# A minibinder on the surface of a cytochrome C biogenesis protein

The binder covers a patch formed by two helices and an adjoining loop of its target, a cytochrome C biogenesis protein from Pseudomonadota. The patch mixes nonpolar side chains with acidic and basic ones.

Target sequence: MDMLAVFTTVSSNDEAEVLARAAVERRLAACVQVEAIHSTYRWQGAIASEPEVRLMFKTSRALYPALEATLKSLHPYAVPAIFALPVVEASAEYEAWMEDAIGTGPAE

The starting design is a 73-residue minibinder with three helices: SAAMLIRILDRLYKQMVKILRRANSEDAEKLFPMMAKITKVKKQLRAEPGNQRIQQGARDLIVEAEALIRELQ

In silico complex, binder last:
């Protein structure tokens, strides 16, 4: 499995819960981790600084297009940050668990 | 007004989140398309607050969202 960790950020736990539930319900991610963060960034000519909520989705490269489409459709931001990092190594047991959770072979 | 419509959509969205927490798979899949529509219409209202066509779409969506909430509660 070609594994990805996909990230996006929302402004509230309610929003994060919706994205996480949709991803897992549709088998687009094996798990979703949610964490409180603090963001500093340039926005409309000024620097913004505020608390946010970051999500990390464990998925496959094959599922990434469908995951991205689902996230975009539900995402509250006009221009959401959505990006992926490759998982370069994973234990065999974890890969097996991932395949069972989101494997899209002939059986779904 | 656009602001009033956004507040109503926010209230309905929060109600749907509460339902989603207890929903089975079938009901969750009814909620996700509606929540996506609410998200899209709120973005449109913020981008063009005076657009009457967008405001009418929001009012129509509110009726649909209220019906779905009644069905799933």
């Amino acid at each position: 499995m070609d594994m990805l960790a996909v990230f996006t950020t929302v402004s509230s736990n309610d929003e994060a819960e919706v994205l996480a539930r949709a991803a897992v319900e549709r088998r687009l991610a094996a798990c979703v981790q949610v964490e409180a963060i603090h963001s500093t960034y340039r926005w409309q000519g000024a620097i913004a600084s505020e608390p946010e909520v970051r999500l990390m989705f464990k998925t496959s490269r094959a599922l990434y297009p469908a995951l991205e489409a689902t996230l975009k459709s539900l995402h509250p931001y006009a221009v959401p940050a959505i990006f992926a990092l490759p998982v370069v190594e994973a234990s065999a047991e974890y890969e097996a668990w991932m395949e069972d959770a989101i494997g899209t072979g002939p059986a779904e | 007004s656009a602001a009033m419509l956004i507040r109503i959509l926010d209230r309905l969205y929060k109600q749907m989140v509460k339902i989603l927490r207890r929903a089975n798979s079938e009901d969750a899949e009814k909620l996700f398309p509606m929540m996506a529509k609410i998200t899209k219409v709120k973005k449109q209202l913020r981008a063009e607050p005076g657009n009457q066509r967008i405001q009418q779409g929001a009012r129509d969506l509110i009726v649909e969202a209220e019906a779905l909430i009644r069905e799933l509660q």

All structures and binding outcomes here are computer predictions, not measurements. Each variant makes one substitution in the binder and is compared with the reference, the best design up to that point.

## Helix 2 against the target's helices

Ala36, in binder helix 2, only grazes target Ser73 and Leu74. What does A36V do?

Result: The variant scores below the reference. Val36 rests against both residues, but binder Glu29 loses its packing with target Arg26. The added bulk may shift the helix.

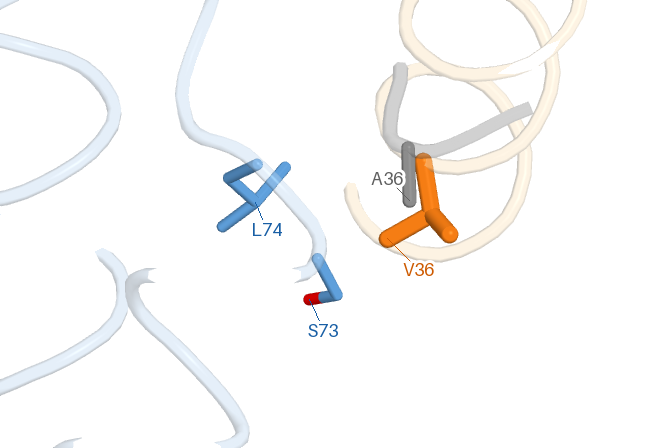
A36V beside target Ser73 and Leu74, with the old side chain in gray, the new one in orange and target residues in blue. In every panel, a dashed line is a polar contact in that particular model; the text counts only contacts that most of the models share.

How does A36Q, with a longer polar side chain, fare at the same light contact?

Result: It is predicted to be damaging. Gln36 touches Ser73, and the packing between binder Glu29 and target Arg26 is lost again, suggesting limited room at position 36.

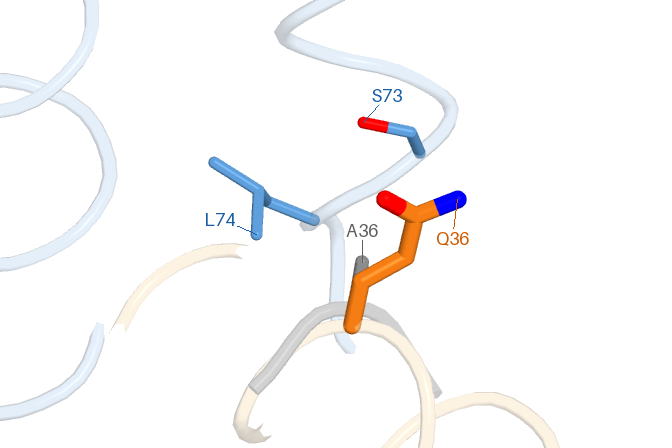
A36Q with target Ser73 and Leu74.

Binder Ser25, early in helix 2, hydrogen-bonds to target Glu25. What follows from S25D?

Result: The modelled interface deteriorates. Asp25 forms a salt bridge with target Arg21, but both it and binder Glu29 now lie near target Glu25. Repulsion probably outweighs the new pairing.

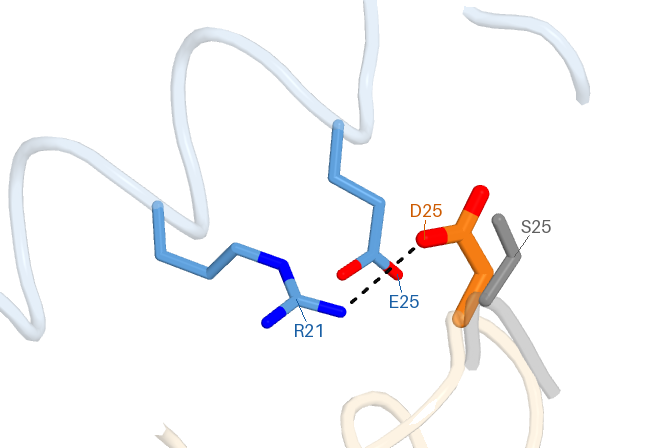
S25D with target Arg21 and Glu25.

A turn further on, binder Glu29 lies against target Arg26 and forms a salt bridge with it. What is the effect of E29V?

Result: It is predicted to be highly deleterious, and no reliable binding arrangement emerges. Valine presumably lacks both the reach and the charge to engage the arginine.

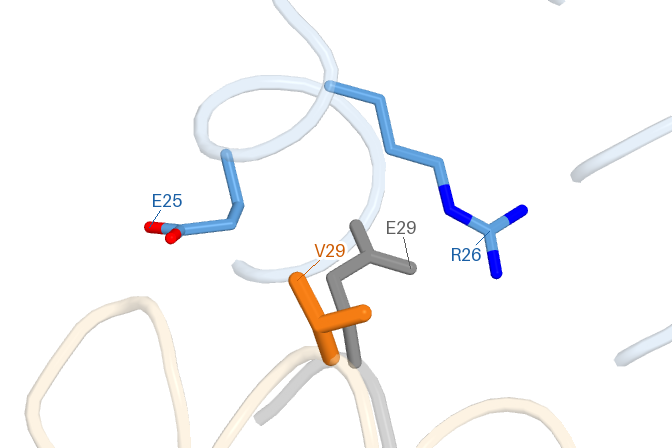
E29V near target Glu25 and Arg26.

What if E29D offers target Arg26 the same charge on a shorter side chain?

Result: This variant is expected to be a weaker binder. Asp29 loses the salt bridge and sits near the like charge of target Glu25, so length appears to matter as well as charge.

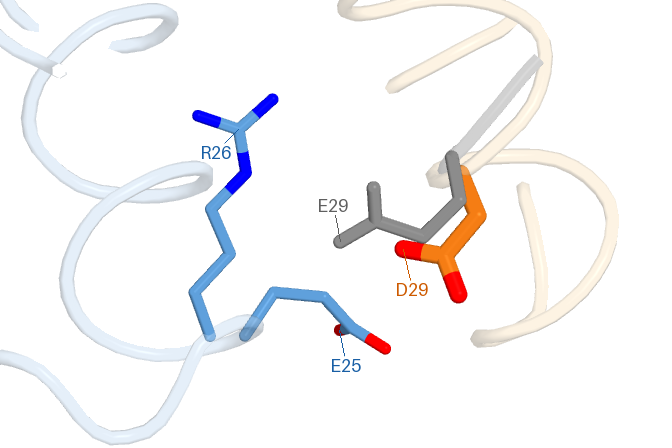
E29D near target Glu25 and Arg26.

## Helix 1, the connecting loop and the middle of helix 2

Leu20, in binder helix 1, contacts target Val18 and Arg21, and its backbone hydrogen-bonds to that arginine. How does L20D compare?

Result: It scores far below the reference, and the binder cannot be placed with confidence. A likely cause is the cost of pressing a charge against nonpolar Val18.

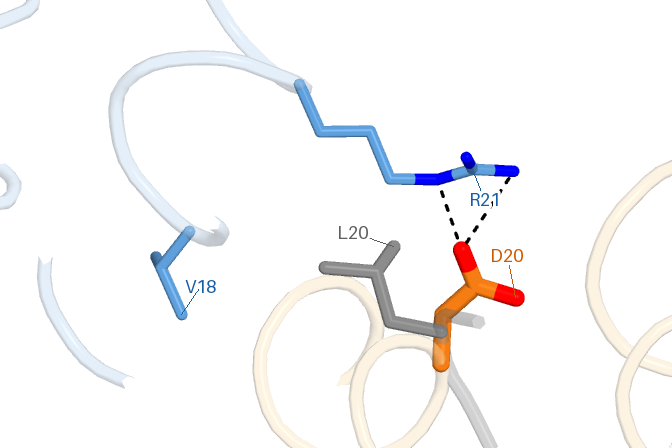
L20D with target Val18 and Arg21.

Thr39, in binder helix 2, brushes target Leu74, His75 and Pro76, where a helix gives way to the loop. What comes of T39V?

Result: The modelled interface improves, and T39V joins the reference. Val39 settles against Leu74. Exchanging a hydroxyl for a methyl at nearly constant size probably suits this nonpolar neighbour.

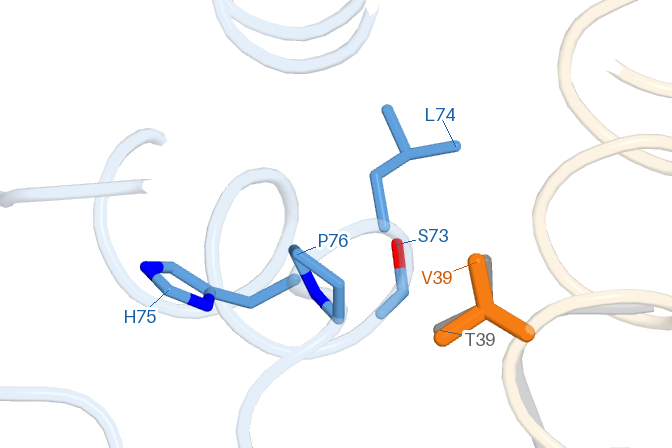
T39V with target Ser73, Leu74, His75 and Pro76.

Ala23, in the loop between binder helices 1 and 2, hydrogen-bonds through its backbone to target Arg21. What does A23Q change?

Result: A much weaker binder is expected. The backbone bond survives, while binder Glu29 stops packing against target Arg26. These contacts do not explain so large a drop.

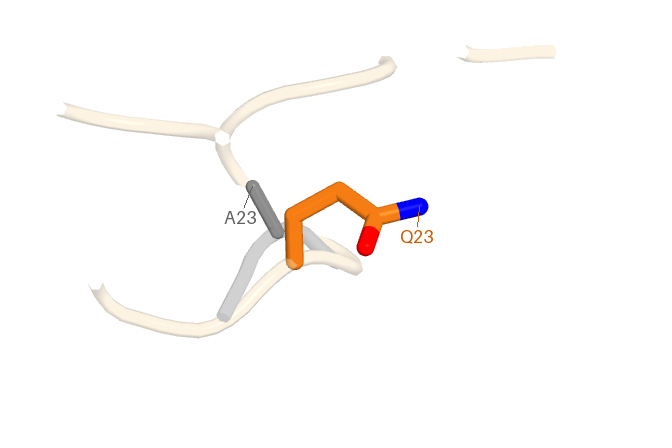
A23Q, with no target residue close enough to be drawn.

In the current reference, binder Ala36 rests on target Ser73. How does A36T fare?

Result: It is predicted to be severely damaging. Thr36 still touches Ser73, but binder Glu29 loses its packing with target Arg26. All three larger residues tried here share that loss, which suggests that they disturb the seating of helix 2.

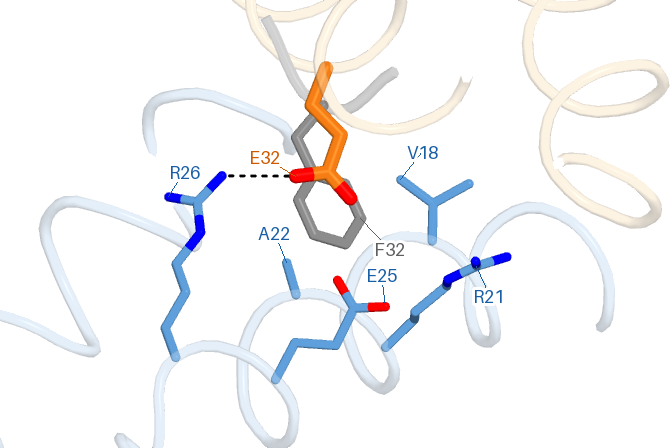
F32E with target Val18, Arg21, Ala22, Glu25 and Arg26.

That outcome for A36T comes after another variant of the same reference. Binder Phe32, in helix 2, lies across target Arg21, Ala22, Glu25 and Arg26. What does that earlier substitution, F32E, do?

Result: The modelled interface deteriorates sharply, leaving no dependable bound structure. Glutamate gives up the ring's broad packing surface and may also repel Glu25.

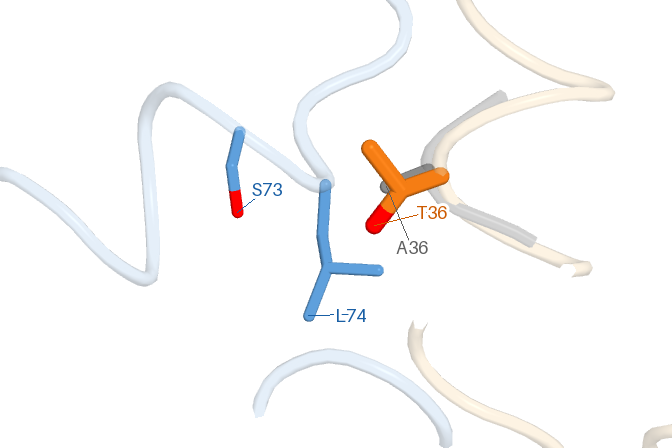
A36T with target Ser73 and Leu74.

## The target's loop and neighbouring helices

Lys43, in binder helix 2, touches target Pro76 and hydrogen-bonds to the backbone of target His75 and Tyr77. What happens with K43V?

Result: It is predicted to be advantageous and is carried forward with T39V. Val43 meets target Ala78, binder Val39 gains contact with His75 and Pro76, and binder Lys40 hydrogen-bonds to the backbone of target Lys72. The shorter side chain may let the helix sit closer.

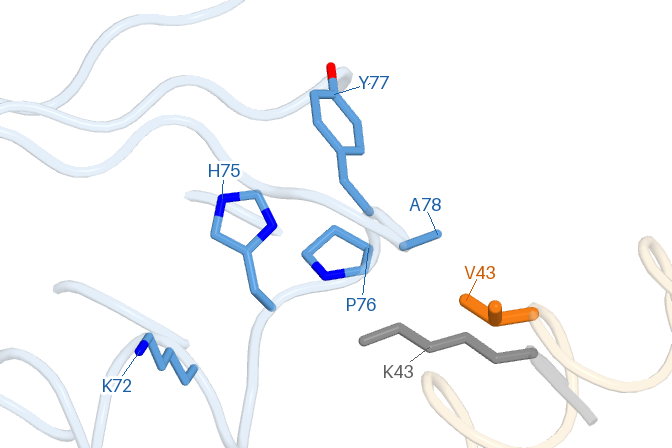
K43V with target Lys72, His75, Pro76, Tyr77 and Ala78.

Binder Phe32 now covers target Arg21, Ala22 and Glu25. How does the smaller, still nonpolar F32L compare?

Result: It scores far below the reference. Leu32 keeps only Ala22, and binder Val39 loses target His75. Hydrophobicity alone seems insufficient without the breadth of the ring.

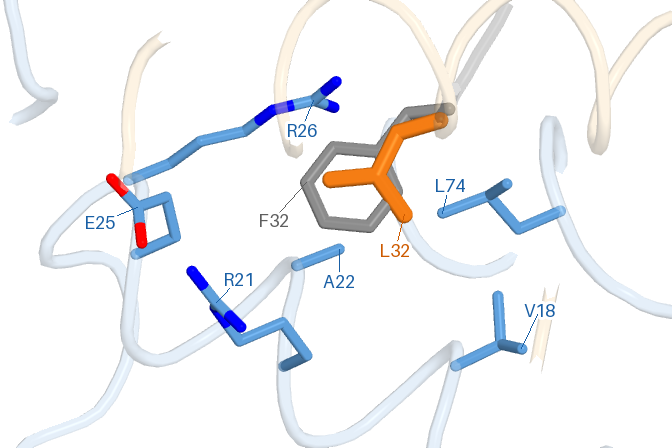
F32L with target residues including Arg21, Ala22 and Glu25.

Binder Val39 sits against target Leu74, His75 and Pro76. What does the extra carbon of V39I do?

Result: It is predicted to be strongly deleterious. Ile39 retains only Leu74, binder Lys40 loses its contacts with target Lys72 and Ser73, and binder Tyr13 leaves target Val18. Isoleucine may overfill the site and tilt the binder.

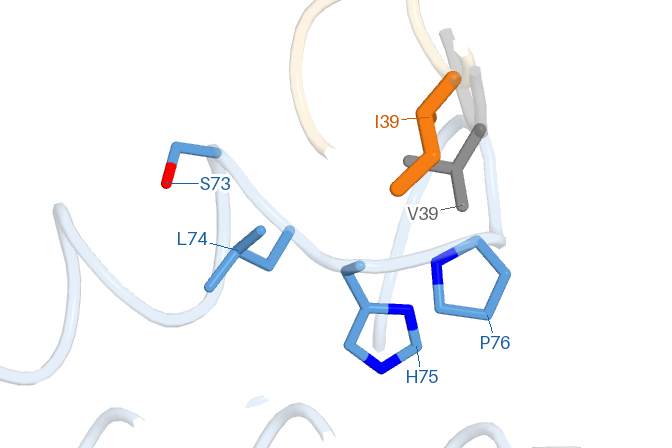
V39I with target Ser73, Leu74, His75 and Pro76.

Binder Leu20 still rests on target Val18 and Arg21. What if L20F puts an aromatic ring there?

Result: The variant is expected to be a far weaker binder, with no trustworthy placement on the target. Taken with L20D, this suggests that both the shape and the nonpolar character of leucine matter.

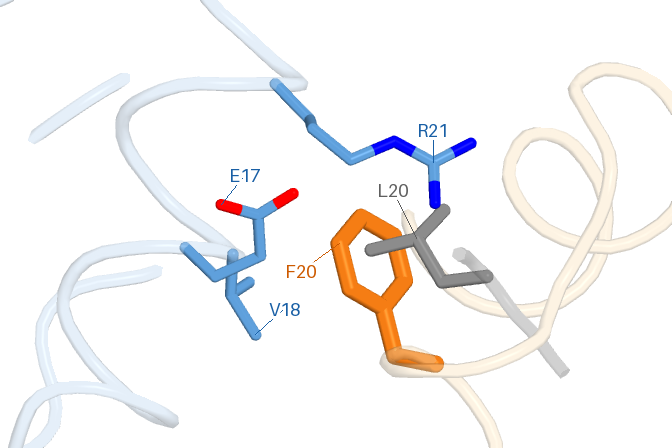
L20F with target Glu17, Val18 and Arg21.

Binder Glu29 keeps its packing and salt bridge with target Arg26. How does E29W fare?

Result: The modelled interface deteriorates. Trp29 hydrogen-bonds to target Glu25 and lies against target Arg26, Ala107 and Glu108, but these contacts apparently do not make up for the lost charge pair.

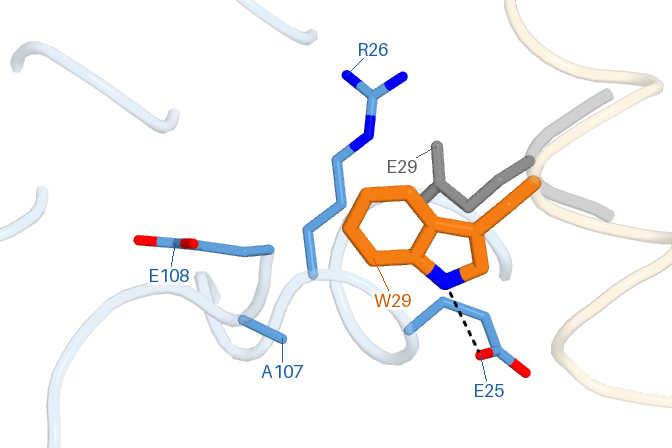
E29W with target Glu25, Arg26, Ala107 and Glu108.

Met35, in binder helix 2, contacts target Val18. What is the effect of M35F?

Result: It is predicted to be beneficial and enters the reference. Phe35 keeps the Val18 contact, and binder Tyr13 gains one with target Glu15. Binder Arg21 loses its packing with target Glu17, and binder Lys40 a hydrogen bond to the backbone of target His75. The stiffer ring may cover Val18 better, though the contacts leave the reason open.

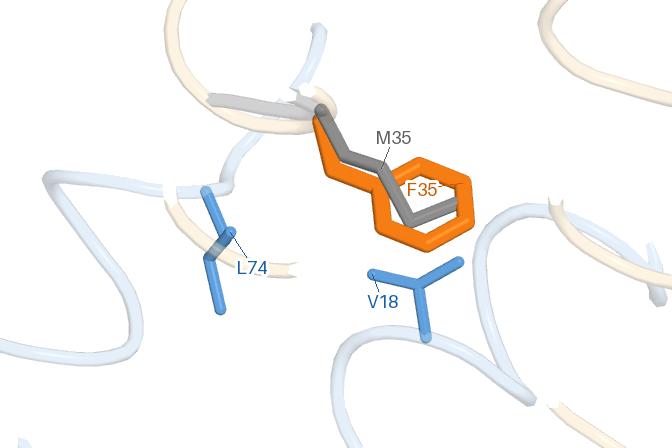
M35F with target Val18 and Leu74.

## Helices 1 and 3 around the interface

Arg11, in binder helix 1, has no lasting contact with the target. What does the charge reversal R11E do?

Result: It is predicted to be neutral and is not kept. Glu11 also makes no steady contact, which probably explains the similar outcome.

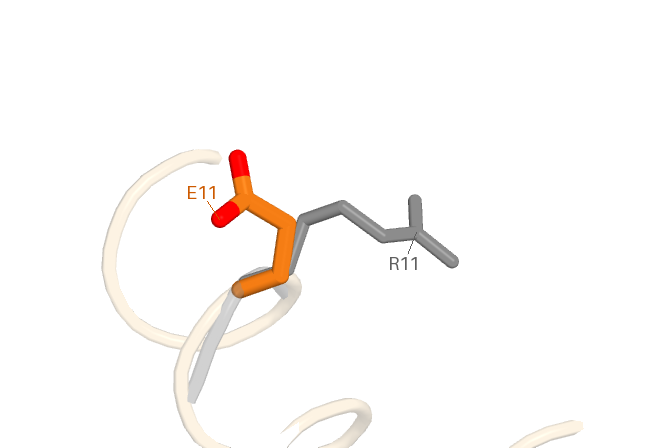
R11E, with no target residue near enough to be drawn.

Glu66, in binder helix 3, also lacks a consistent target partner. What about the opposite reversal, E66R?

Result: It scores about level with the reference, which stays unchanged. Arg66 finds no steady partner either, so the charge here seems to matter little.

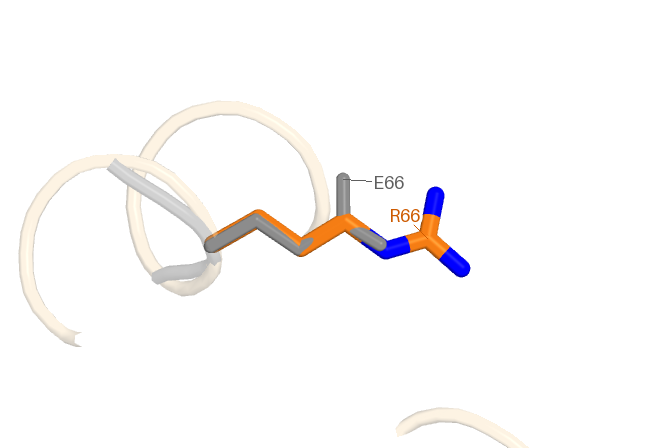
E66R, with no target residue within drawing range.

## The interface as a whole

The best design combines M35F, T39V and K43V. It scores far above the starting design, and its interface is predicted with confidence.

Final sequence: SAAMLIRILDRLYKQMVKILRRANSEDAEKLFPMFAKIVKVKVQLRAEPGNQRIQQGARDLIVEAEALIRELQ

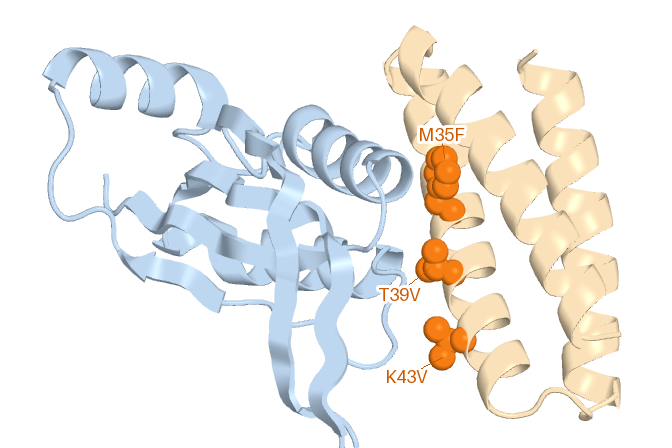
The final complex, with the target in pale blue, the binder in pale orange and the M35F, T39V and K43V side chains as orange spheres.

Along the target helix bearing Val18, Arg21 and Ala22, the predictions favor nonpolar binder side chains of particular shapes: leucine at 20 and phenylalanine at 32 and 35. Toward target Leu74 and the loop through Ala78, they favor compact ones: alanine at 36 and valine at 39 and 43.

Polar contacts border this core. The predictions favor keeping binder Glu29, which reaches target Arg26, and uncharged binder Ser25 beside target Glu25. Binder Arg21 also forms salt bridges with target Asp14 and Glu17, although no variant tests that position.

In the binder, the predictions argue against acidic residues at 20, 25 or 32, a smaller side chain at 32, a shorter or uncharged one at 29, and extra bulk beyond Leu20, Ala23, Ala36 or Val39.